Client: The starting design is an 85-residue minibinder: MDPEDLRELIAYLQRRIELIEENMEEIEEEARADEAAEDSDDGRGNSPRRRKRARARRERYAAAKRFREKDRQRLARLRAELRRR

Its target is glucose-6-phosphate isomerase from Candidatus Blackburnbacteria: MSRRVIARVKSHVILEKVQPKTTRTLKDLAPVLQNPEAVGPSPVYEVFIEPENNEWVNRTVIQPGYLGEEYTKTFGHYHTHPVAELYKVESGEGVLLLQKGTPDIVEEVLLVRAKAGDKILINPEYGHSWSNTGNEELVLLDNWKDGHTPSDYQPIESHAGMSYYIVDQSSKPIPIPNPIYKNLPPPHWINAVELQQ

Predicted starting complex, target first:
């Protein structure tokens, strides 16, 4: 996403520069990368508070490109609150990785191809991470209101990422197991429509 | 990269390698347990299911070993860089 200063004079709508709520640089992501020395876009992604009072709360913008063999991706996290999270892909395309259970005992790993228009409801038992597998910014909207604490990210950070790294092999997203996860089931691809219900 | 960032990355890679090695040791123990169970069968040969499990185990081990080697190479480079500082 290119950052632009938009100046428009109006009493309550002045968009000079949009400031992200969260910025993740390459350095910030190093603990969850297959290659912690990867070069690539920086920041890798940013999260903005959706400016309108609608059903969406956050906007996540993930730059296209690579971090070593991996696609660009979000840090990954679980939720401490048992509330489902709804995502909508506003533009671009990507892969959502879902892992059920703790990093010590992962019970299930699901992979979802997603594109603009898709809505995906994430059960709170799953930790998740988005990878940008397209050639443009991946823009995600979500309805998560509770914020995140360090404990939401710590299990992922302490295991060098999610259970699989999503790498580009011959222009296809391929899950490569993270060897720090000891008891790791094989991943399964599912359709986004299976998670809308 | 400044020396403190370098030390942090070095420590991180050391811990990461240790965790990978723990998993590799567990895979080796699984292999020994499977071989012991096979020897206590009457020697009628391996089932297709047992062979598939053994192949998957060997693939997991090889992948972990490749990952560890890359991390070892990174660690060596970072330590050399720190010594030059």
């Amino acid at each position: 996403m290119s950052r632009r200063v938009i100046a428009r004079v109006k009493s309550h709508v002045i968009l000079e520069k949009v400031q992200p709520k969260t910025t993740r640089t390459l350095k910030d992501l190093a603990p969850v990368l297959q290659n912690p020395e990867a070069v690539g876009p920086s920041p890798v992604y940013e999260v903005f508070i959706e400016p309108e009072n609608n059903e969406w709360v956050n906007r996540t913008v993930i730059q296209p490109g690579y971090l070593g063999e991996e696609y660009t991706k979000t840090f990954g996290h679980y939720h401490t609150h048992p509330v489902a999270e709804l995502y909508k892909v506003e533009s671009g395309e990507g892969v959502l990785l879902l892992q059920k259970g703790t990093p010590d005992i992962v019970e299930e790993v699901l992979l979802v191809r997603a594109k603009a228009g898709d809505k995906i409801l994430i059960n709170p038992e799953y930790g998740h991470s988005w990878s940008n597998t397209g050639n443009e910014e991946l823009v995600l909207l979500d309805n998560w209101k509770d914020g995140h604490t360090p404990s939401d990210y710590q299990p992922i950070e302490s295991h060098a990422g999610m259970s699989y790294y999503i790498v580009d092999q011959s222009s296809k997203p391929i899950p490569i197991p993270n060897p720090i996860y000891k008891n790791l089931p094989p991943p399964h691809w599912i359709n986004a429509v299976e998670l809308q219900q | 990269m400044d020396p403190e960032d370098l030390r942090e990355l070095i420590a991180y890679l050391q811990r990461r390698i240790e965790l990978i090695e723990e998993n590799m040791e567990e895979i080796e123990e699984e292999a020994r347990a499977d071989e012991a169970a096979e020897d206590s069968d009457d020697g009628r040969g391996n089932s297709p299911r047992r062979r598939k499990r053994a192949r998957a185990r060997r693939e997991r081990y090889a992948a972990a070993k490749r990952f560890r080697e890359k991390d070892r190479q990174r660690l060596a480079r970072l330590r050399a860089e720190l010594r030059r500082r």

How does the binder sit?

Consultant: The structures and binding effects discussed here are all computed, not measured. Two binder helices lie against a proline-rich surface made mostly of loops. From the first, Arg16 hydrogen-bonds to the backbone of target Leu33 and Gln34, and Asn23 to that of target Pro179. Binder Asp5 and Glu26 form salt bridges with target Lys27 and Lys182, respectively. From the second helix, Phe67 rests against target Gln34, Tyr165 and Pro179, while binder Arg74, Arg77 and Leu78 gather around target Glu37.

Client: The first trial combines L19F and R77I. What do the original residues touch, and what happens?

Consultant: Binder Leu19 lies against target Ile180, and binder Arg77 forms a salt bridge with target Glu37. The pair is predicted to be strongly deleterious. Phe19 still meets Ile180, but Ile77 has no lasting contact, and new hydrogen bonds to the target backbone elsewhere do not compensate. The lost charge pair, the bulkier ring or both could be responsible. Neither substitution is kept.

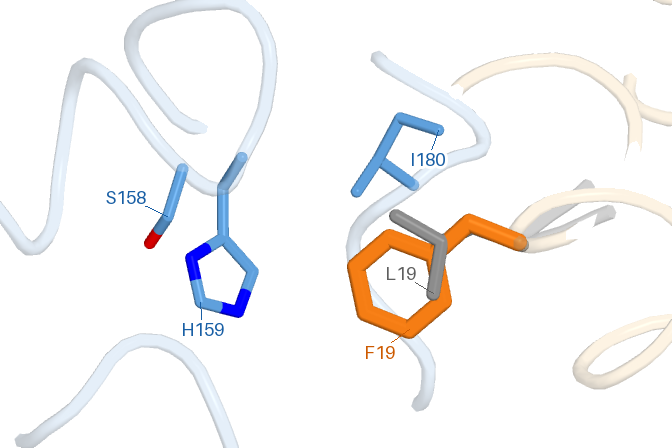
Binder L19F near target Ser158, His159 and Ile180, with the old side chain gray, the new one orange and target residues blue. Here and below, any dashes link polar atoms that lie close in one sampled model; the text goes by what most predictions agree on, which may be fewer bonds.

Client: What about Y12H, in the first helix?

Consultant: Binder Tyr12 rests on target Pro31 and Pro36 and hydrogen-bonds to the Pro31 backbone. Predicted binding is improved, making this the best design so far. His12 touches both prolines without that hydrogen bond. A ring seems sufficient here, and a shorter side chain may fit more easily, though the contacts alone do not explain the gain.

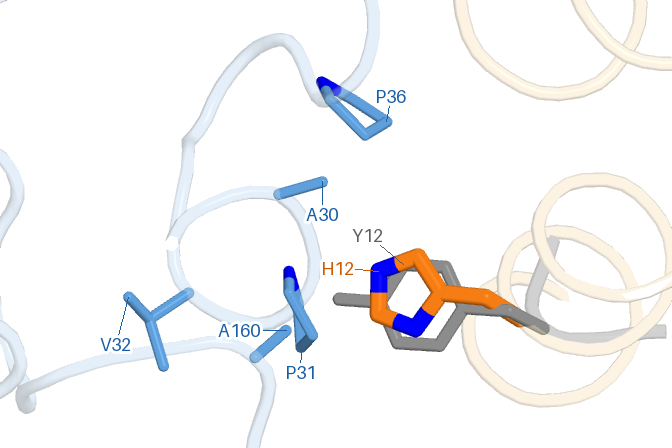
Binder Y12H beside target Ala30, Pro31, Val32, Pro36 and Ala160.

Client: With His12 carried forward, how does R74K fare?

Consultant: Arg74, in the binder's second helix, hydrogen-bonds to target Asn35 and also touches target Glu37. The substitution is predicted to be neutral and is not adopted. Lysine only grazes those residues, which suggests the hydrogen bond contributes little.

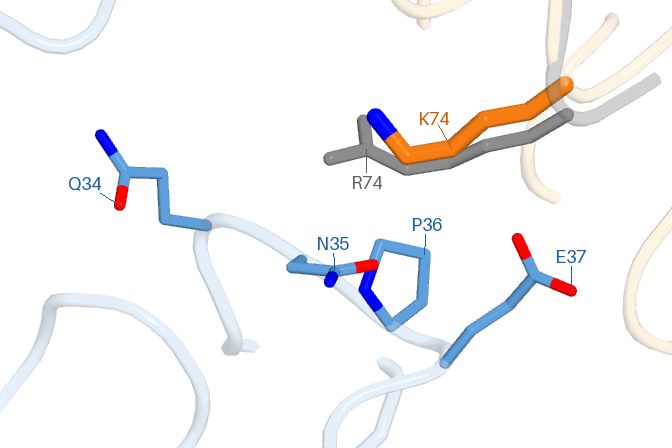
Binder R74K beside target Gln34, Asn35, Pro36 and Glu37.

Client: And N23W, in the first helix?

Consultant: Binder Asn23 hydrogen-bonds to the backbone of target Pro179 and leans against target Lys182. Tryptophan is strongly disfavored by the calculation, so asparagine stays. The ring reaches target Lys182 and Asn183, but the backbone bond disappears. Binder Ile20 also shifts from target Pro179 to Ile180, and binder Phe67 loses target Gln34. Replacing a small amide with a large ring probably disturbs how the neighbors sit.

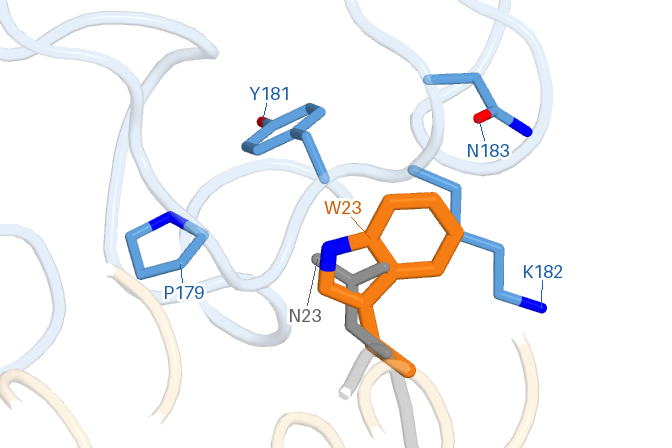
Binder N23W with target Pro179, Tyr181, Lys182 and Asn183.

Client: What does E30T do, farther along that helix?

Consultant: Binder Glu30 only brushes target Asn183. Predicted binding is unchanged, and Glu30 remains. Threonine makes no consistent contact, as might be expected at the edge of an interface.

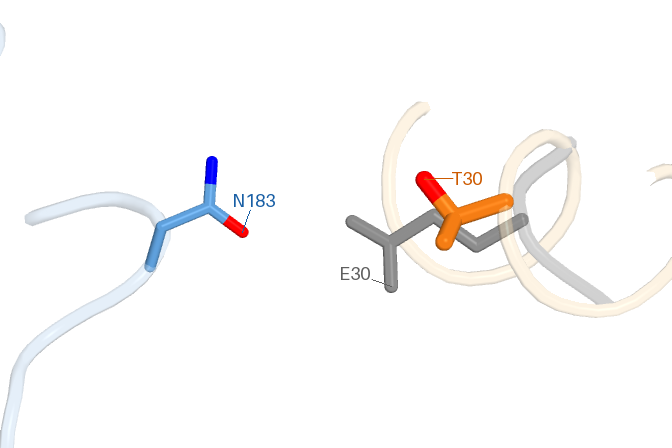
Binder E30T near target Asn183.

Client: How about E22D?

Consultant: Glu22, also in the binder's first helix, has marginal contact with target Lys182. This trial is predicted to be neutral and is not carried forward. Aspartate retains both the negative charge and the faint contact, so the target probably sees little difference.

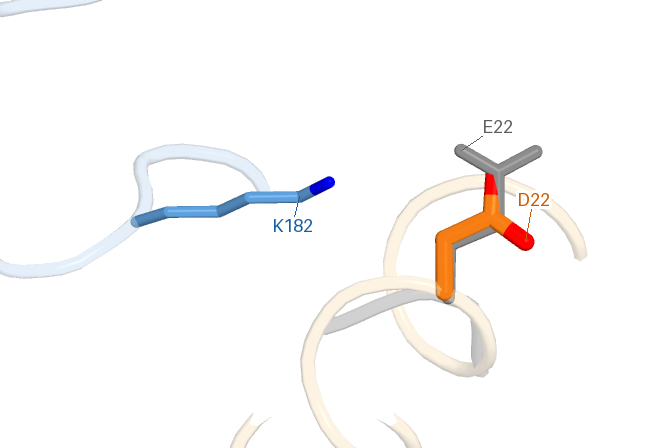
Binder E22D near target Lys182.

Client: What happens with F67M, in the second helix?

Consultant: The ring of binder Phe67 meets target Gln34, Tyr165 and Pro179. The calculation neither favors nor disfavors methionine, so Phe67 stays. Met67 keeps only the Pro179 contact. However, binder Arg60 and Ala63 now touch target Pro177, and binder Asn23 gains a hydrogen bond to the backbone of target Tyr181, which may offset the loss.

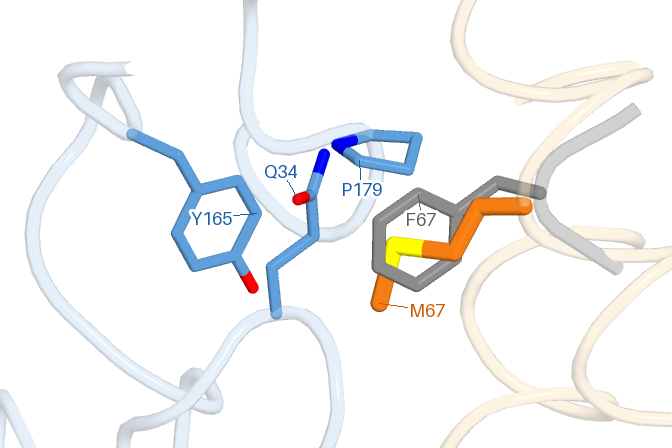
Binder F67M against target Gln34, Tyr165 and Pro179.

Client: And E30S together with F67I?

Consultant: Binder Glu30 again starts at the fringe of target Asn183, and binder Phe67 against target Gln34, Tyr165 and Pro179. Predicted binding is unchanged, and neither substitution is retained. Ser30 makes no lasting contact, while Ile67 keeps the ring's partners. The neighboring contacts gained with methionine appear too. Position 67 apparently accepts hydrophobic side chains without needing an aromatic one.

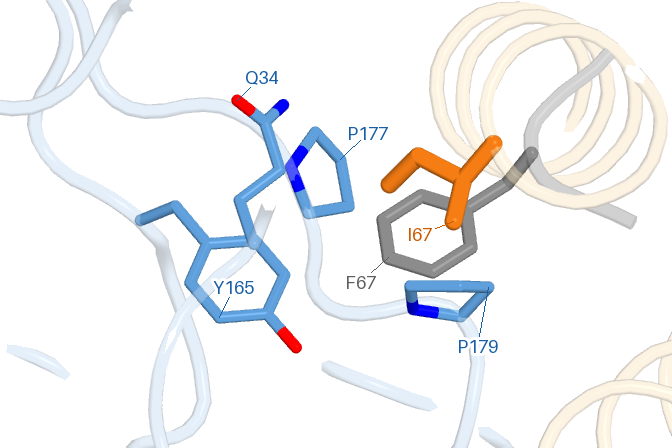
Binder F67I with target Gln34, Tyr165, Pro177 and Pro179.

Client: What about I20F with E30Y, both in the first helix?

Consultant: Binder Ile20 sits against target Pro179, while binder Glu30 skims target Asn183. Predicted binding is greatly reduced, and the pair is dropped. Phe20 touches target Pro179 and Ile180, Tyr30 still only skims Asn183, and binder Asn23 gains a hydrogen bond to the Ile180 backbone. These contacts do not explain the loss. Crowding at position 20 is plausible, but neither substitution is tested alone.

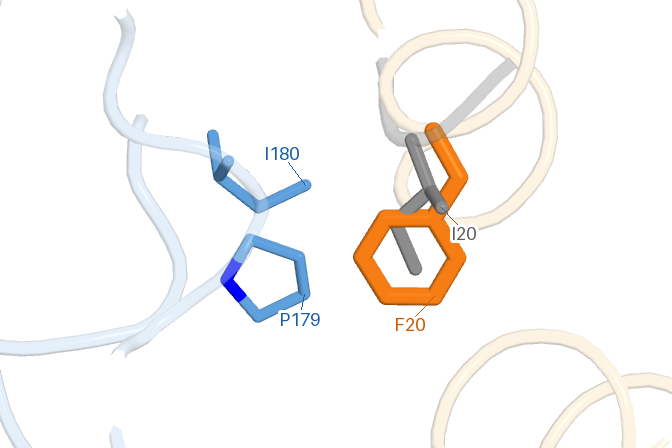
Binder I20F beside target Pro179 and Ile180.

Client: How does E26D compare with the best design so far?

Consultant: Binder Glu26 lies along target Lys182 and forms a salt bridge with it. Shortening it is predicted to be neutral, so Glu26 stays. Aspartate gives up the packing but preserves the salt bridge, suggesting that side-chain length matters little while the charges still pair.

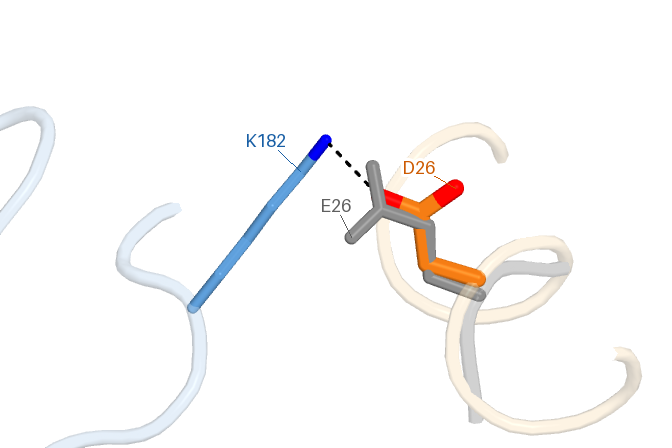
Binder E26D beside target Lys182.

Client: The next trial pairs E8Y with R60N. What changes?

Consultant: Glu8, in the binder's first helix, scarcely reaches target Lys27. Arg60, in its second, hydrogen-bonds to target Asn183. Predicted binding is unchanged, and neither substitution is kept. Tyr8 settles against target Pro31, while Asn60 has no stable contact. A gain and a loss may cancel, or both may be unimportant.

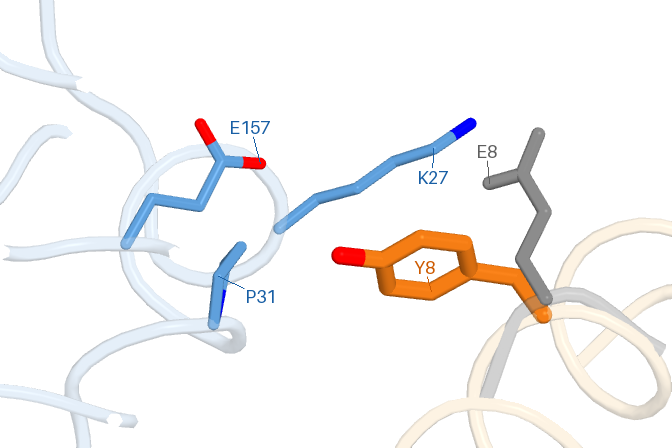
Binder E8Y near target Lys27, Pro31 and Glu157.

Client: And L19N with F67E?

Consultant: Binder Leu19 covers target Ile180, and binder Phe67 meets target Gln34, Tyr165 and Pro179. The combination is predicted to be deleterious and is discarded. Asn19 still touches Ile180. Glu67 hydrogen-bonds to Gln34 and keeps Pro179, but loses Tyr165. Both put polar groups against nonpolar surface, where shedding water is likely costly, although their separate effects are unknown.

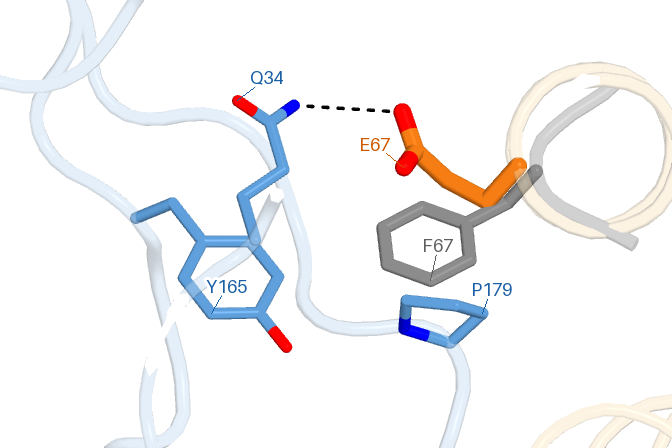
Binder F67E against target Gln34, Tyr165 and Pro179.

Client: What does L9I do, early in the first helix?

Consultant: Binder Leu9 touches target Pro36 and Glu37 in the best design so far. The calculation shows no real preference, so leucine remains. Isoleucine keeps only Pro36, and a similar hydrophobic group on that proline may be enough.

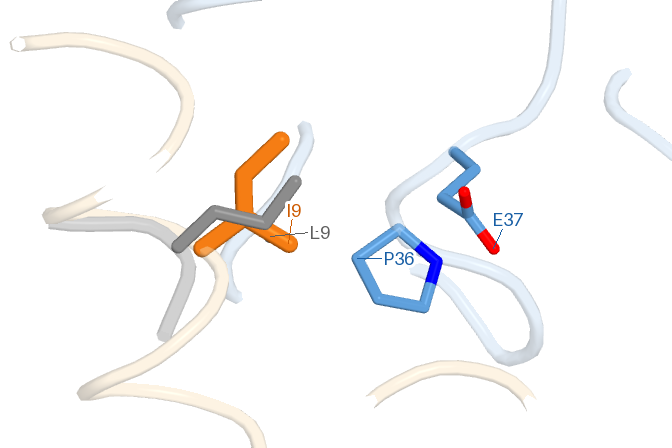
Binder L9I beside target Pro36 and Glu37.

Client: Returning to binder position 12, what about H12F?

Consultant: His12 rests on target Pro31 and Pro36. Phenylalanine is predicted to be neutral, and histidine stays. Phe12 touches both prolines, although binder Arg16 loses contact with Pro36. Histidine's polarity therefore seems unnecessary. Both rings lack tyrosine's hydroxyl, which hints that this group fits less well despite its hydrogen bond.

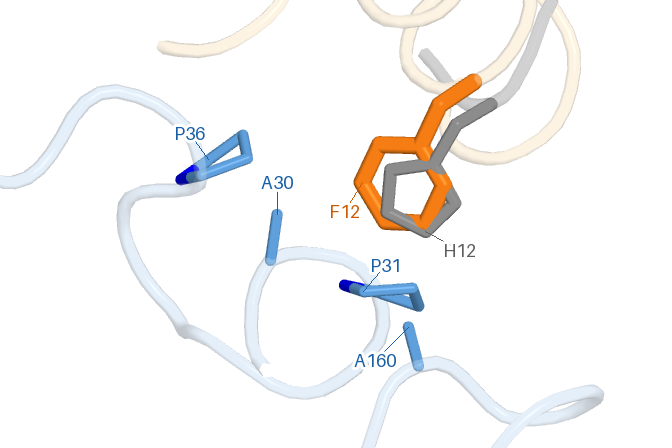
Binder H12F with target Ala30, Pro31, Pro36 and Ala160.

Client: How do A56W and A63N fare together?

Consultant: Both alanines are in the binder's second helix, and neither consistently touches the target. The pair is favored by the calculation and joins His12 in the best design so far. Trp56 lies against target Tyr164, Pro185 and Pro186 and hydrogen-bonds to the backbone of target Leu184. Asn63 touches target Pro177 and bonds to its backbone.

Elsewhere, binder Glu22 gains a salt bridge with target Lys182, binder Asn23 bonds to the backbone of target Tyr181, and binder Phe67 reaches target Ile176. Binder Arg74 loses its hydrogen bond to target Asn35. The benefit probably comes from engaging surface beyond alanine's reach, but it cannot be assigned to either substitution alone.

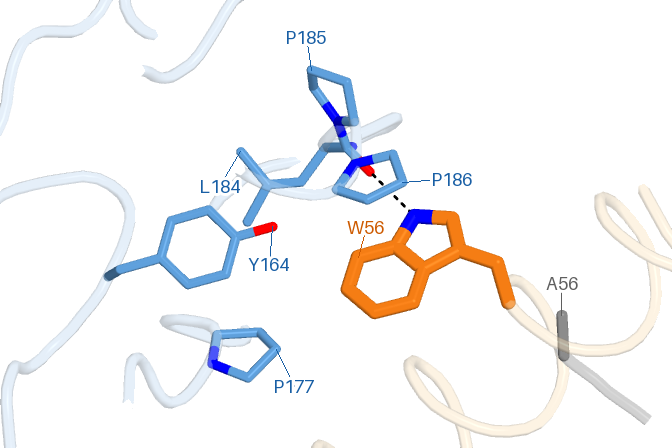
Binder A56W with target Tyr164, Pro177, Leu184, Pro185 and Pro186.

Client: What about E59Y, between those positions?

Consultant: Binder Glu59 has no persistent partner on the target. Predicted binding is unchanged, so the substitution is not adopted. Tyr59 reaches target Pro177, and binder Arg74 regains its bond to target Asn35. Extra contact with Pro177 may add little when binder Asn63 already engages it.

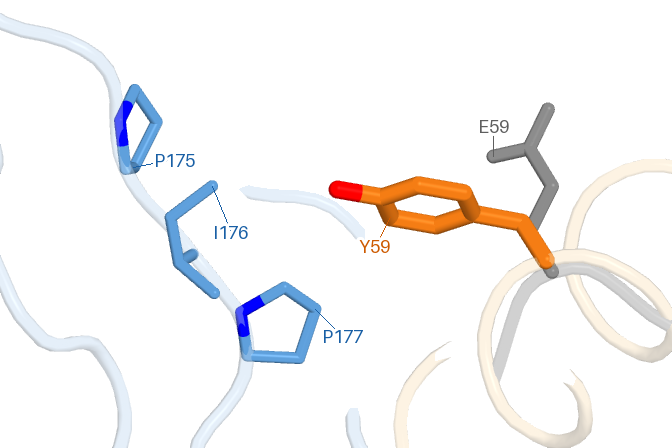
Binder E59Y near target Pro175, Ile176 and Pro177.

Client: Which design is best overall?

Consultant: The one carrying Y12H, A56W and A63N. Its predicted binding is greatly improved over the start, and its interface is modelled with confidence.

Its sequence is: MDPEDLRELIAHLQRRIELIEENMEEIEEEARADEAAEDSDDGRGNSPRRRKRARWRRERYANAKRFREKDRQRLARLRAELRRR

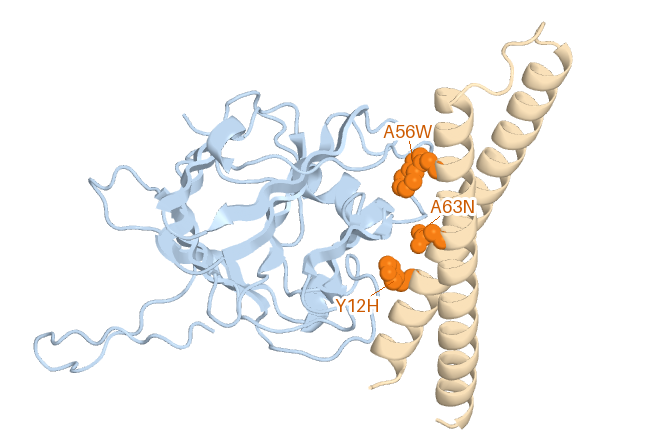
The whole final complex, with the target pale blue, the binder pale orange and side chains that differ from the start as orange spheres.

Client: So what does this target want from a binder?

Consultant: The predictions favor covering its prolines and nearby nonpolar residues while hydrogen-bonding to its exposed backbone. For the covering, that means histidine or phenylalanine at binder position 12, aliphatic side chains at 9, 19 and 20, and a hydrophobic residue at 67. Binder Arg16, never varied here, and Asn23 supply backbone bonds. Tryptophan at 56 together with asparagine at 63 extends both kinds of contact.

Around this core, the favored design sets acidic residues at binder positions 5, 22 and 26 against target lysines, and binder Arg77 against target Glu37. Conservative substitutions at binder positions 22, 26 and 74, or small polar residues at 30, make little predicted difference.

The calculation disfavors tryptophan at binder position 23 and the polar pair L19N and F67E. It also disfavors L19F with R77I, and I20F with E30Y, so large rings at 19 or 20 are suspect, though neither is isolated. Overall, the predictions favor keeping the middle of the first helix compact and reaching additional target surface from the second.